# Reading an antibody interface on a CarD-like domain

The target is a CarD-like/TRCF RNAP-interacting domain-containing protein, possibly just one domain of it. Its binding site spans several helices, adjoining loops and the C-terminal tail. The binder is an antibody Fv.

Target sequence: MYKVNSKVMHALHGLGTIESIEEKDILGSVSTFAVVAFDKMQVMVNLNSRNSSIRNPITQEGVDGVMDHLRNCTPELPNNHNQRHKMILELIKSGDIEKTCLVVKGLTLLSQKRDLAARDAKALEQGMRLLSEELGNAVGSAPEHLLDTLTQTCLENEKELVSA

Starting binder: VH: EVQLVESGGDLVKPGGSLKLSCAASRFTFSIYPMSWVRQTPDKRLEWVATIIAFVGSTYYPDSVKGRFTISRDNAKNTLYLQMSSLRSEDTAMYYCARRNYHAMDYWGQGTSVTVSS VL: DVVMTQTPLSLPVSLGDQASISCRSSQSYVSSFGDTYLHWYLQKPGQSPKVLMYKVSNRVSGVSDRFSGSGSGTDFTLKISRVEAEDLGVYFCSQYIEGLTTFGAGTKLELK

Here is the predicted structure of the unmutated complex.
């Protein structure tokens, strides 16, 4: 159950904080809404919806499982630019951290083959922000300090550090 | 193999400005954090700037904070160091380095900066 | 504020000797993933530094198994089991802590 001052994950906006819980009468029906703060904005989320756009963030106990999934998952992103874009949007919109891992790993691996198109580069940036915010909250670290580890975890089975 | 080529080193007077460039090739530049490291005439190494991949956060030691600005252009695979208010103690060989596991796993050959009257 | 102290600053050796280089940090650090970002570099004369060891004890691919790294907390050691001519140069340690990097002063490995 969500409480004021609780941290939550929004599928698109990332890590946020519940500032208030309010009841609103909409067309004769009373619904409970959470007002969620993200950096520079607030989003009102209907808590009575079965497809709520927020969830509880993972805890420290779940971190190893997410990292193992990132390491071992086998993303299969479409070769077609438009199909890939659609699949990426669906995976991120799901709010499922393991599906975000598929996006991040798949685009990181694609970047090893060629320069990313603008949409792919932006999607990778978004996926990295979502993962690092949630994992950072779970382990008590600022998100930017996790990004190198996330990149290396994506590449772990592809190459090692090499002395020139 | 990863290739990093620095340029823009010069002789400048104290108080002057200089912009260094580092051309990166043969790796995916945009996904790696990048740093500048300088080697002073006494052969000590001093880290002077880092820019993080994706979010672009920057880090500096107190010795250069407010005077140096690291930036990157991922479309051009180029790292920059804008130096201003230069001092004699900024005289050094400046290296561009790629970071991996926060180690500097590839270094360029360096570009020389001399700050002298 | 981190200070990295390397000892010795100069280490004269004969080829085939064992060598041991110490790096002490003023600040212990372990990341949220359990890693310590203590790294070793070798700079040969006329060359840029090259990474040798990362995260205390991991050899970079292509580095001889004559090199080993160890340590924890604030005290770290690089060992060379049998010094060869290609090992001569200046060894630097570094530590990374949440965006900040500090190098040691270097240890010059040179022939007696």
């Amino acid at each position: 159950m969500y409480k004021v001052n609780s941290k939550v994950m929004h599928a698109l906006h990332g890590l946020g904080t519940i500032e208030s819980i309010e009841e609103k009468d909409i067309l004769g029906s009373v619904s409970t809404f959470a007002v969620v703060a993200f950096d520079k904005m607030q989003v009102m989320v209907n808590l009575n919806s079965r497809n709520s756009s927020i969830r509880n963030p993972i805890t420290q106990e779940g971190v190893d499982g997410v990292m193992d999934h990132l390491r071992n998952c086998t993303p299969e992103l479409p070769n077609n630019h438009n199909q890939r874009h659609k699949m990426i949007l669906e995976l991120i919109k799901s709010g499922d951290i393991e599906k975000t891992c598929l996006v991040v790993k798949g685009l990181t691996l694609l970047s090893q083959k060629r320069d990313l198109a603008a949409r792919d580069a932006k999607a990778l940036e978004q996926g990295m922000r979502l993962l690092s915010e949630e994992l950072g909250n779970a382990v008590g670290s600022a998100p930017e300090h996790l990004l190198d580890t996330l990149t290396q975890t994506c590449l772990e089975n592809e190459k090692e550090l090499v002395s020139a | 193999e990863v290739q990093l080529v620095e340029s823009g080193g010069d002789l400048v007077k104290p108080g002057g400005s200089l912009k260094l460039s580092c051309a990166a090739s043969r790796f995916t530049f945009s996904i790696y954090p990048m740093s500048w490291v300088r080697q002073t005439p006494d052969k000590r190494l001093e880290w002077v700037a880092t820019i993080i991949a994706f979010v672009g956060s920057t880090y500096y030691p107190d010795s250069v904070k407010g005077r140096f600005t690291i930036s990157r252009d991922n479309a051009k695979n180029t790292l920059y160091l804008q130096m201003s208010s230069l001092r004699s103690e900024d005289t050094a060989m400046y290296y561009c380095a790629r970071r991996n596991y926060h180690a500097m796993d590839y270094w360029g050959q360096g570009t020389s900066v001399t700050v002298s009257s | 504020d981190v200070v990295m102290t390397q000892t010795p600053l100069s280490l004269p050796v004969s080829l085939g000797d064992q060598a041991s280089i110490s790096c002490r940090s003023s600040q212990s650090y372990v990341s949220s993933f359990g890693d310590t970002y203590l790294h070793w570099y070798l700079q040969k004369p006329g060359q840029s530094p090259k990474v040798l060891m990362y995260k205390v004890s991991n050899r970079v691919s292509g580095v001889s198994d004559r090199f080993s790294g160890s340590g924890s907390g604030t005290d770290f050691t690089l060992k060379i089991s049998r010094v060869e001519a290609e090992d001569l140069g200046v060894y630097f340690c570094s530590q990374y802590i949440e965006g900040l990097t500090t190098f040691g002063a270097g240890t010059k490995l040179e022939l007696k």

Every structure and outcome here comes from computational prediction, and none has been measured. H: and L: mark the binder's heavy and light chains, numbered sequentially rather than by an antibody scheme; unprefixed residues belong to the target. Each variant is made from, and compared with, the best design so far, called the baseline.

## 1. H:F27→P + H:T28→Q

In CDR-H1, H:F27 has no lasting target contact, while H:T28 rests against S111 and hydrogen-bonds to its backbone. The pair is expected to improve binding greatly and becomes the baseline.

H:P27 now lies against R114 and D115, and H:Q28 contacts Q112, hydrogen-bonding to its backbone. Proline may hold the loop in a useful shape, and glutamine has a longer polar reach, but this variant cannot divide the credit.

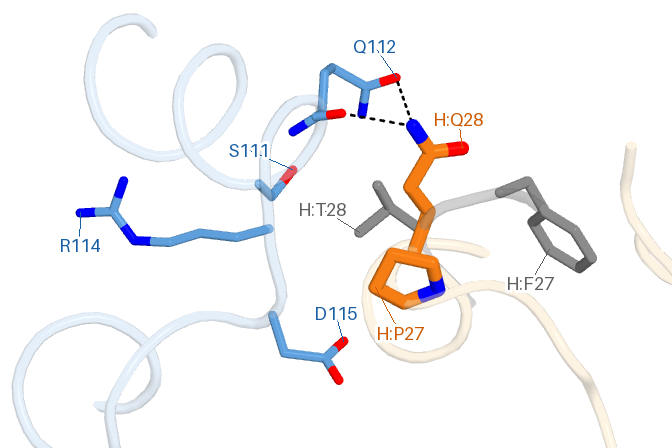
H:F27→P + H:T28→Q near S111, Q112, R114 and D115, with old side chains gray, new ones orange and target residues blue. These views use one predicted model apiece and draw its polar contacts as dashes; the text goes by what most predictions agree on, which may be fewer bonds.

## 2. H:D105→E

H:D105, in CDR-H3, sits against L161 of the tail. Computationally, the variant binds less well than the baseline, and it is dropped.

Glutamate loses that contact. H:H102 gains a backbone hydrogen bond to D148, but L:S61 loses its backbone bond with S163. The charge is unchanged, so the extra length probably unsettles the fit around the tail.

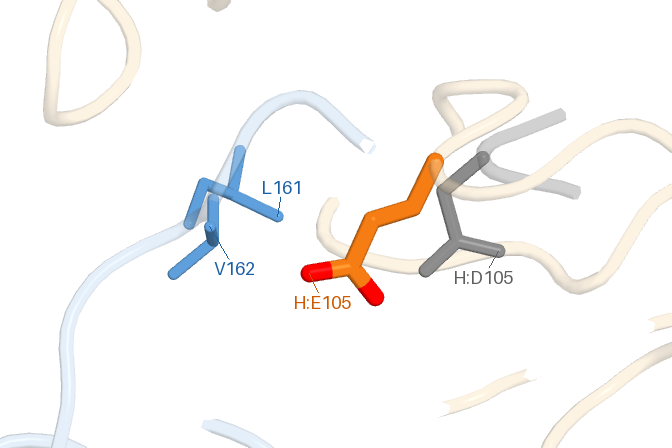
H:D105→E with target residues L161 and V162.

## 3. H:F54→H

H:F54, in CDR-H2, nestles among L124, E125, M128 and L147. With histidine here, the binder is predicted to hold the target less strongly, so phenylalanine stays.

Histidine keeps L124 and M128 but loses E125 and L147. A smaller, more polar ring likely covers this mostly hydrophobic patch less well.

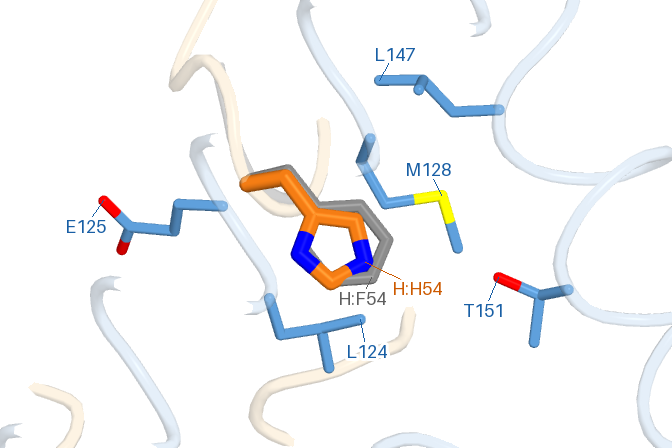
H:F54→H with L124, E125, M128, L147 and T151.

## 4. H:Y59→L + H:H102→K

H:Y59, in CDR-H2, hydrogen-bonds to E144 and leans on H145; H:H102, in CDR-H3, contacts D148. These mutations are expected to weaken binding severely, and neither is kept.

No reliable binding arrangement emerges. Leucine cannot make tyrosine's hydrogen bond, and lysine changes both shape and charge beside D148, so either could be responsible.

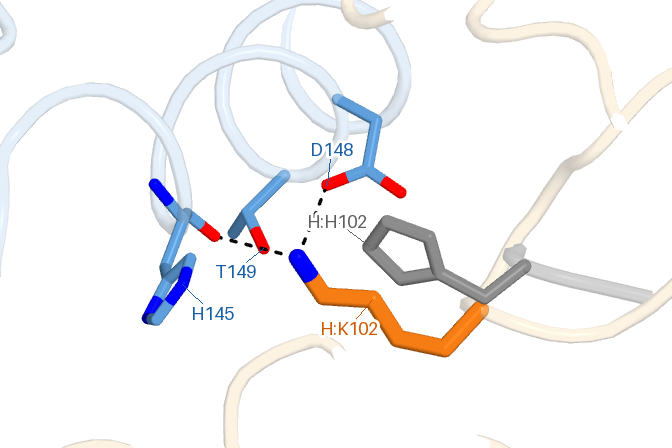
H:H102→K with H145, D148 and T149.

## 5. L:Y37→H

L:Y37, in CDR-L1, only grazes T149. In the calculation, this variant binds far less well than the baseline, and it is set aside.

Histidine makes no persistent target contact, although H:N100 gains packing against Q152 and H:H102 a backbone hydrogen bond to D148. These contacts do not explain so large a loss; tyrosine may support the neighboring loops.

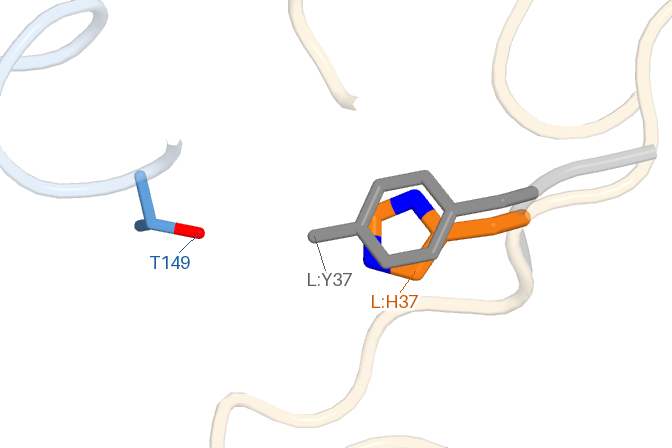
L:Y37→H with T149.

## 6. H:Y59→L

Here H:Y59, the partner of E144 and H145, changes alone. The binder is predicted to bind much less strongly, leaving the baseline unchanged.

Again the complex cannot be placed with confidence. This mutation is enough to account for the loss in variant 4, so the effect of H:H102→K remains unknown. The site probably needs tyrosine's hydroxyl for E144, its ring for H145, or both.

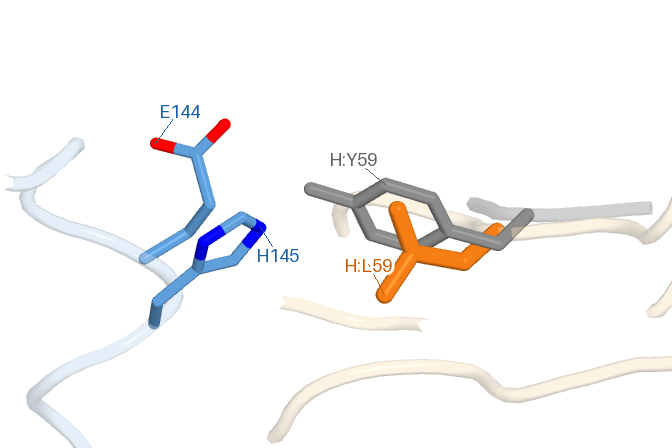
H:Y59→L with E144 and H145.

## 7. H:Y101→N + L:Y54→V

H:Y101, in CDR-H3, contacts Q152 and L161 and hydrogen-bonds to D148 through its backbone. Framework residue L:Y54 also touches L161. The pair is expected to weaken binding and is not carried forward.

Asparagine keeps the D148 bond and adds one to Q152, but neither new residue holds L161. The binder shifts: H:N100 loses its Q152 bond, and both it and H:D105 leave L161. Dismantling the packing around this leucine is the likely cost.

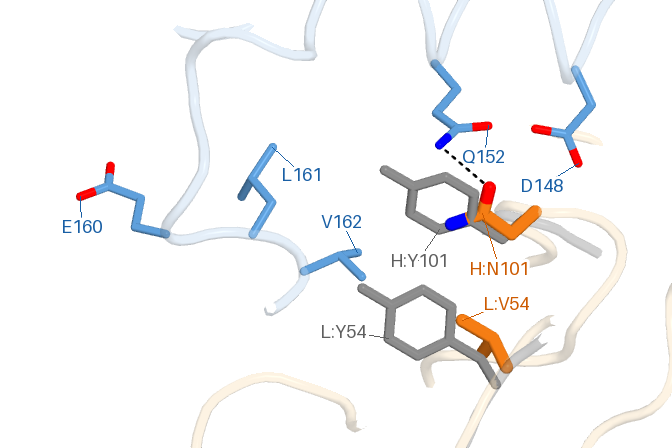
H:Y101→N + L:Y54→V with D148, Q152, E160, L161 and V162.

## 8. H:Y101→G + L:F33→P

H:Y101 contacts D148, Q152 and L161, while L:F33, in CDR-L1, covers M67, L146 and T149. Computationally, the variant falls far short of the baseline and is discarded.

Its position on the target is uncertain. Both mutations remove an aromatic ring from a hydrophobic contact and alter backbone flexibility, so either or both could cause the loss.

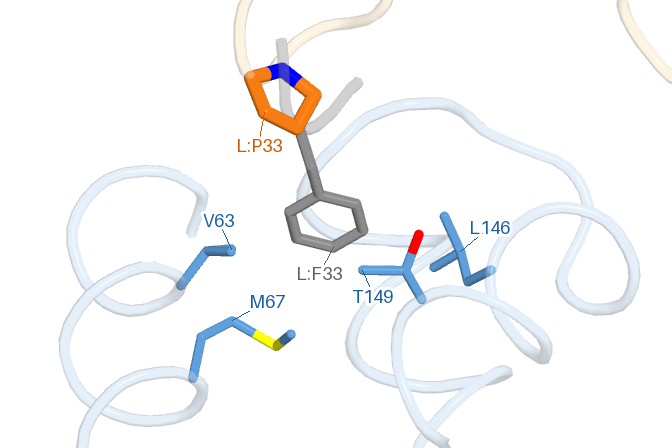
L:F33→P, overlaid on the earlier design's pose, with V63, M67, L146 and T149.

## 9. H:A53→P

H:A53, in CDR-H2, just brushes L147. With proline here, the binder is predicted to bind more strongly, and this becomes the baseline.

Proline touches L147 just as lightly, so contacts do not explain the gain. It may stiffen the loop that presents H:F54 and H:V55.

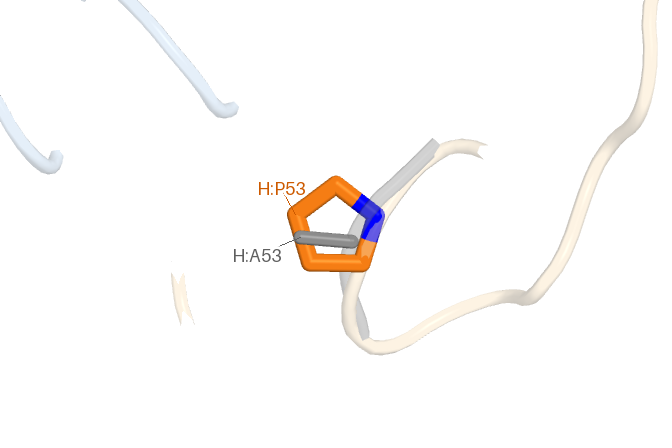
H:A53→P, with no target residue near enough to draw.

## 10. L:S32→T

L:S32, in CDR-L1, rests against V139. The mutation is expected to leave binding about as it is, and the baseline retains serine.

Threonine makes the same contact. Its added methyl group appears to be tolerated without contributing much.

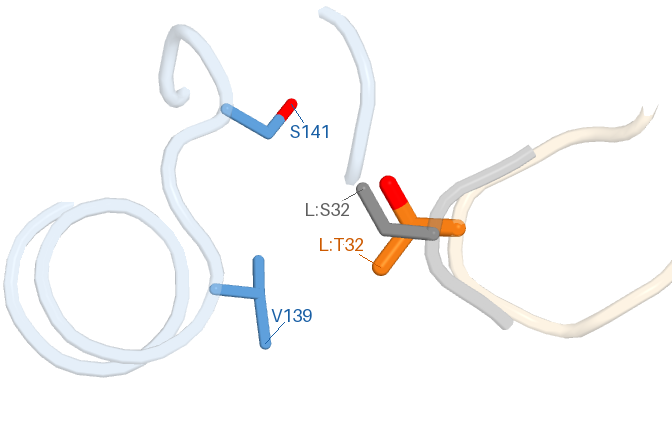
L:S32→T with V139 and S141.

## 11. H:V55→N + L:E98→A

H:V55, in CDR-H2, sits against L147, and L:E98, in CDR-L3, against H145. The modelled variant binds far less well than the baseline, so both mutations are dropped.

Asparagine leaves L147 and only skims E144, while alanine hardly reaches H145. H:S57 also loses contact with E144, though H:P27 gains one with D115. A polar amide is probably a poor partner for leucine, and alanine may be too short, but their effects cannot be separated.

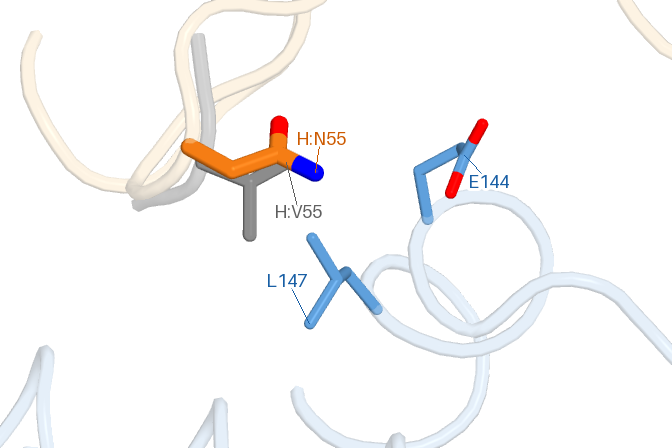
H:V55→N with E144 and L147.

## 12. H:F54→L + L:S61→E

H:F54 occupies the patch of L124, E125, M128 and L147. L:S61, in CDR-L2, touches V162 and forms backbone-to-backbone hydrogen bonds with L161 and S163. Together these mutations are predicted to make binding much weaker, and the baseline stands.

The prediction settles on no dependable complex. Leucine may fit the patch poorly, or glutamate may disturb the pairing with the tail.

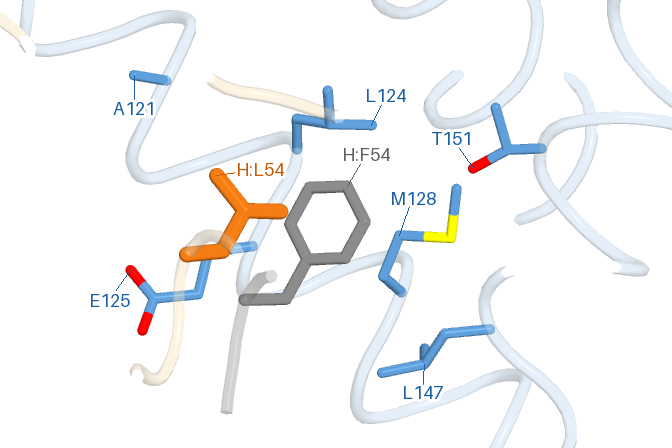
H:F54→L, overlaid on the earlier design's pose, with A121, L124, E125, M128, L147 and T151.

## 13. H:R99→Q

H:R99, in CDR-H3, makes no consistent target contact. The mutation is expected to improve binding and joins the baseline.

Glutamine does not engage the target either, so the benefit is presumably indirect. Removing a bulky, charged side chain might help CDR-H3 settle.

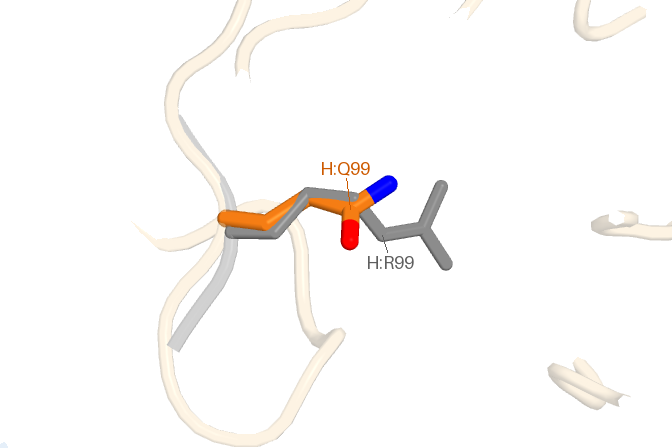
H:R99→Q, with no target residue near enough to draw.

## 14. H:P27→F + H:N100→Y

H:P27 touches R114, and this mutation restores the original phenylalanine. H:N100, in CDR-H3, hydrogen-bonds to Q152 and contacts L161. Computationally, the variant binds far less well than the baseline, and it is not kept.

Phenylalanine loses R114, and framework residue H:N77 loses a hydrogen bond to D115. Tyrosine lies against Q152 and L161 without asparagine's hydrogen bond. H:Q28 gains contact with S111, and H:P33 and H:H102 gain interactions with D148, but these apparently do not compensate. The result fits a useful role for H:P27 without isolating it.

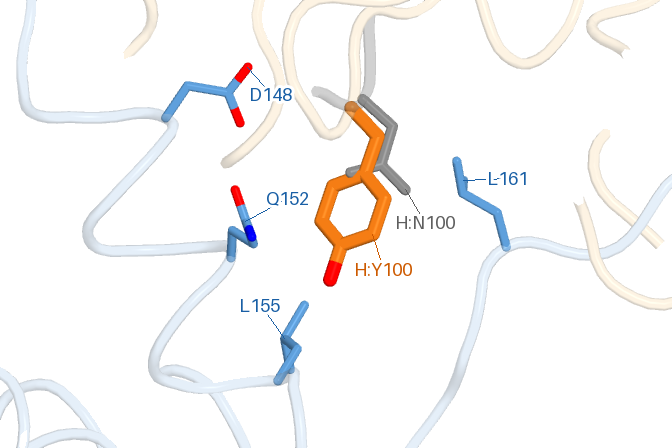
H:N100→Y with D148, Q152, L155 and L161.

## 15. H:F54→L

H:F54, still against L124, E125, M128 and L147, now changes alone. The binder is predicted to bind much less strongly, so phenylalanine remains.

No trustworthy placement is found. This mutation could by itself explain variant 12, leaving L:S61→E unresolved. Since histidine costs less than leucine, the patch seems to need a flat aromatic ring, ideally a nonpolar one; hydrophobicity alone appears insufficient.

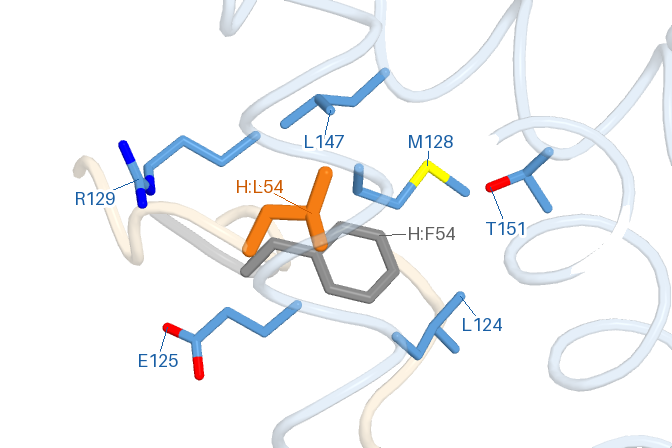
H:F54→L, overlaid on the earlier design's pose, with L124, E125, M128, R129, L147 and T151.

## 16. L:D35→F

L:D35, in CDR-L1, has only a glancing contact with T149. The mutation is expected to weaken binding greatly and is left out.

The binding mode becomes uncertain, which the slight original contact does not explain. Phenylalanine might crowd the interface, or aspartate might help shape the loop carrying L:F33.

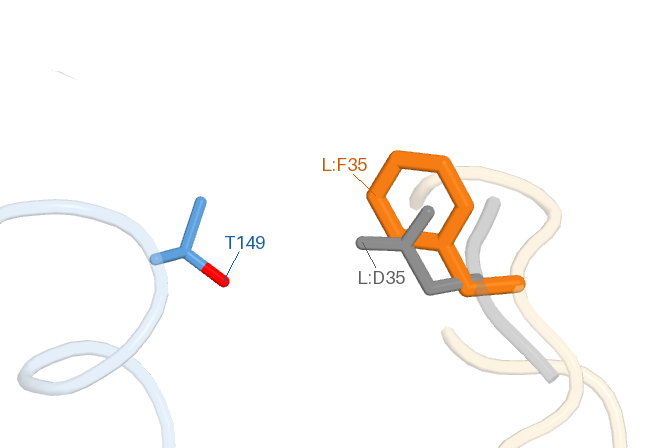
L:D35→F, overlaid on the earlier design's pose, with T149.

## The resulting design

The best design is variant 13, carrying H:F27→P + H:T28→Q + H:A53→P + H:R99→Q. Its interface is modelled with confidence, and its predicted binding is far better than that of the starting binder.

Final binder: VH: EVQLVESGGDLVKPGGSLKLSCAASRPQFSIYPMSWVRQTPDKRLEWVATIIPFVGSTYYPDSVKGRFTISRDNAKNTLYLQMSSLRSEDTAMYYCARQNYHAMDYWGQGTSVTVSS VL: DVVMTQTPLSLPVSLGDQASISCRSSQSYVSSFGDTYLHWYLQKPGQSPKVLMYKVSNRVSGVSDRFSGSGSGTDFTLKISRVEAEDLGVYFCSQYIEGLTTFGAGTKLELK

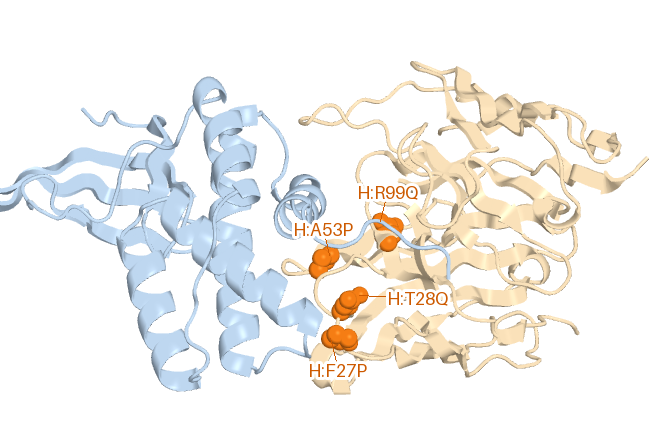
The whole final complex, with the target pale blue, the binder pale orange and side chains that differ from the start as orange spheres.

## What this target wants

The predictions most clearly favor phenylalanine at H:54, against L124, M128 and L147, and tyrosine at H:59, against E144 and H145. Around the tail, they favor short, acidic H:D105 beside L161, and the best design keeps the backbone pairing of L:S61 with L161 and S163.

Other preferences rest on paired mutations and are less certain: aromatic H:Y101 and L:Y54 around L161, aromatic L:F33 against M67 and L146, nonpolar H:V55 on L147, L:E98 reaching H145, and the H:N100 amide bonded to Q152. H:P27 and H:Q28 are favored together, engaging R114 and Q112.

Residues with little direct contact also matter in the predictions, which favor H:P53, H:Q99, L:D35 and L:Y37, while accepting serine or threonine at L:32. They argue against replacing the key rings with leucine, lengthening H:D105, stripping the packing from L161, or assuming that a residue is free to change because it hardly touches the target.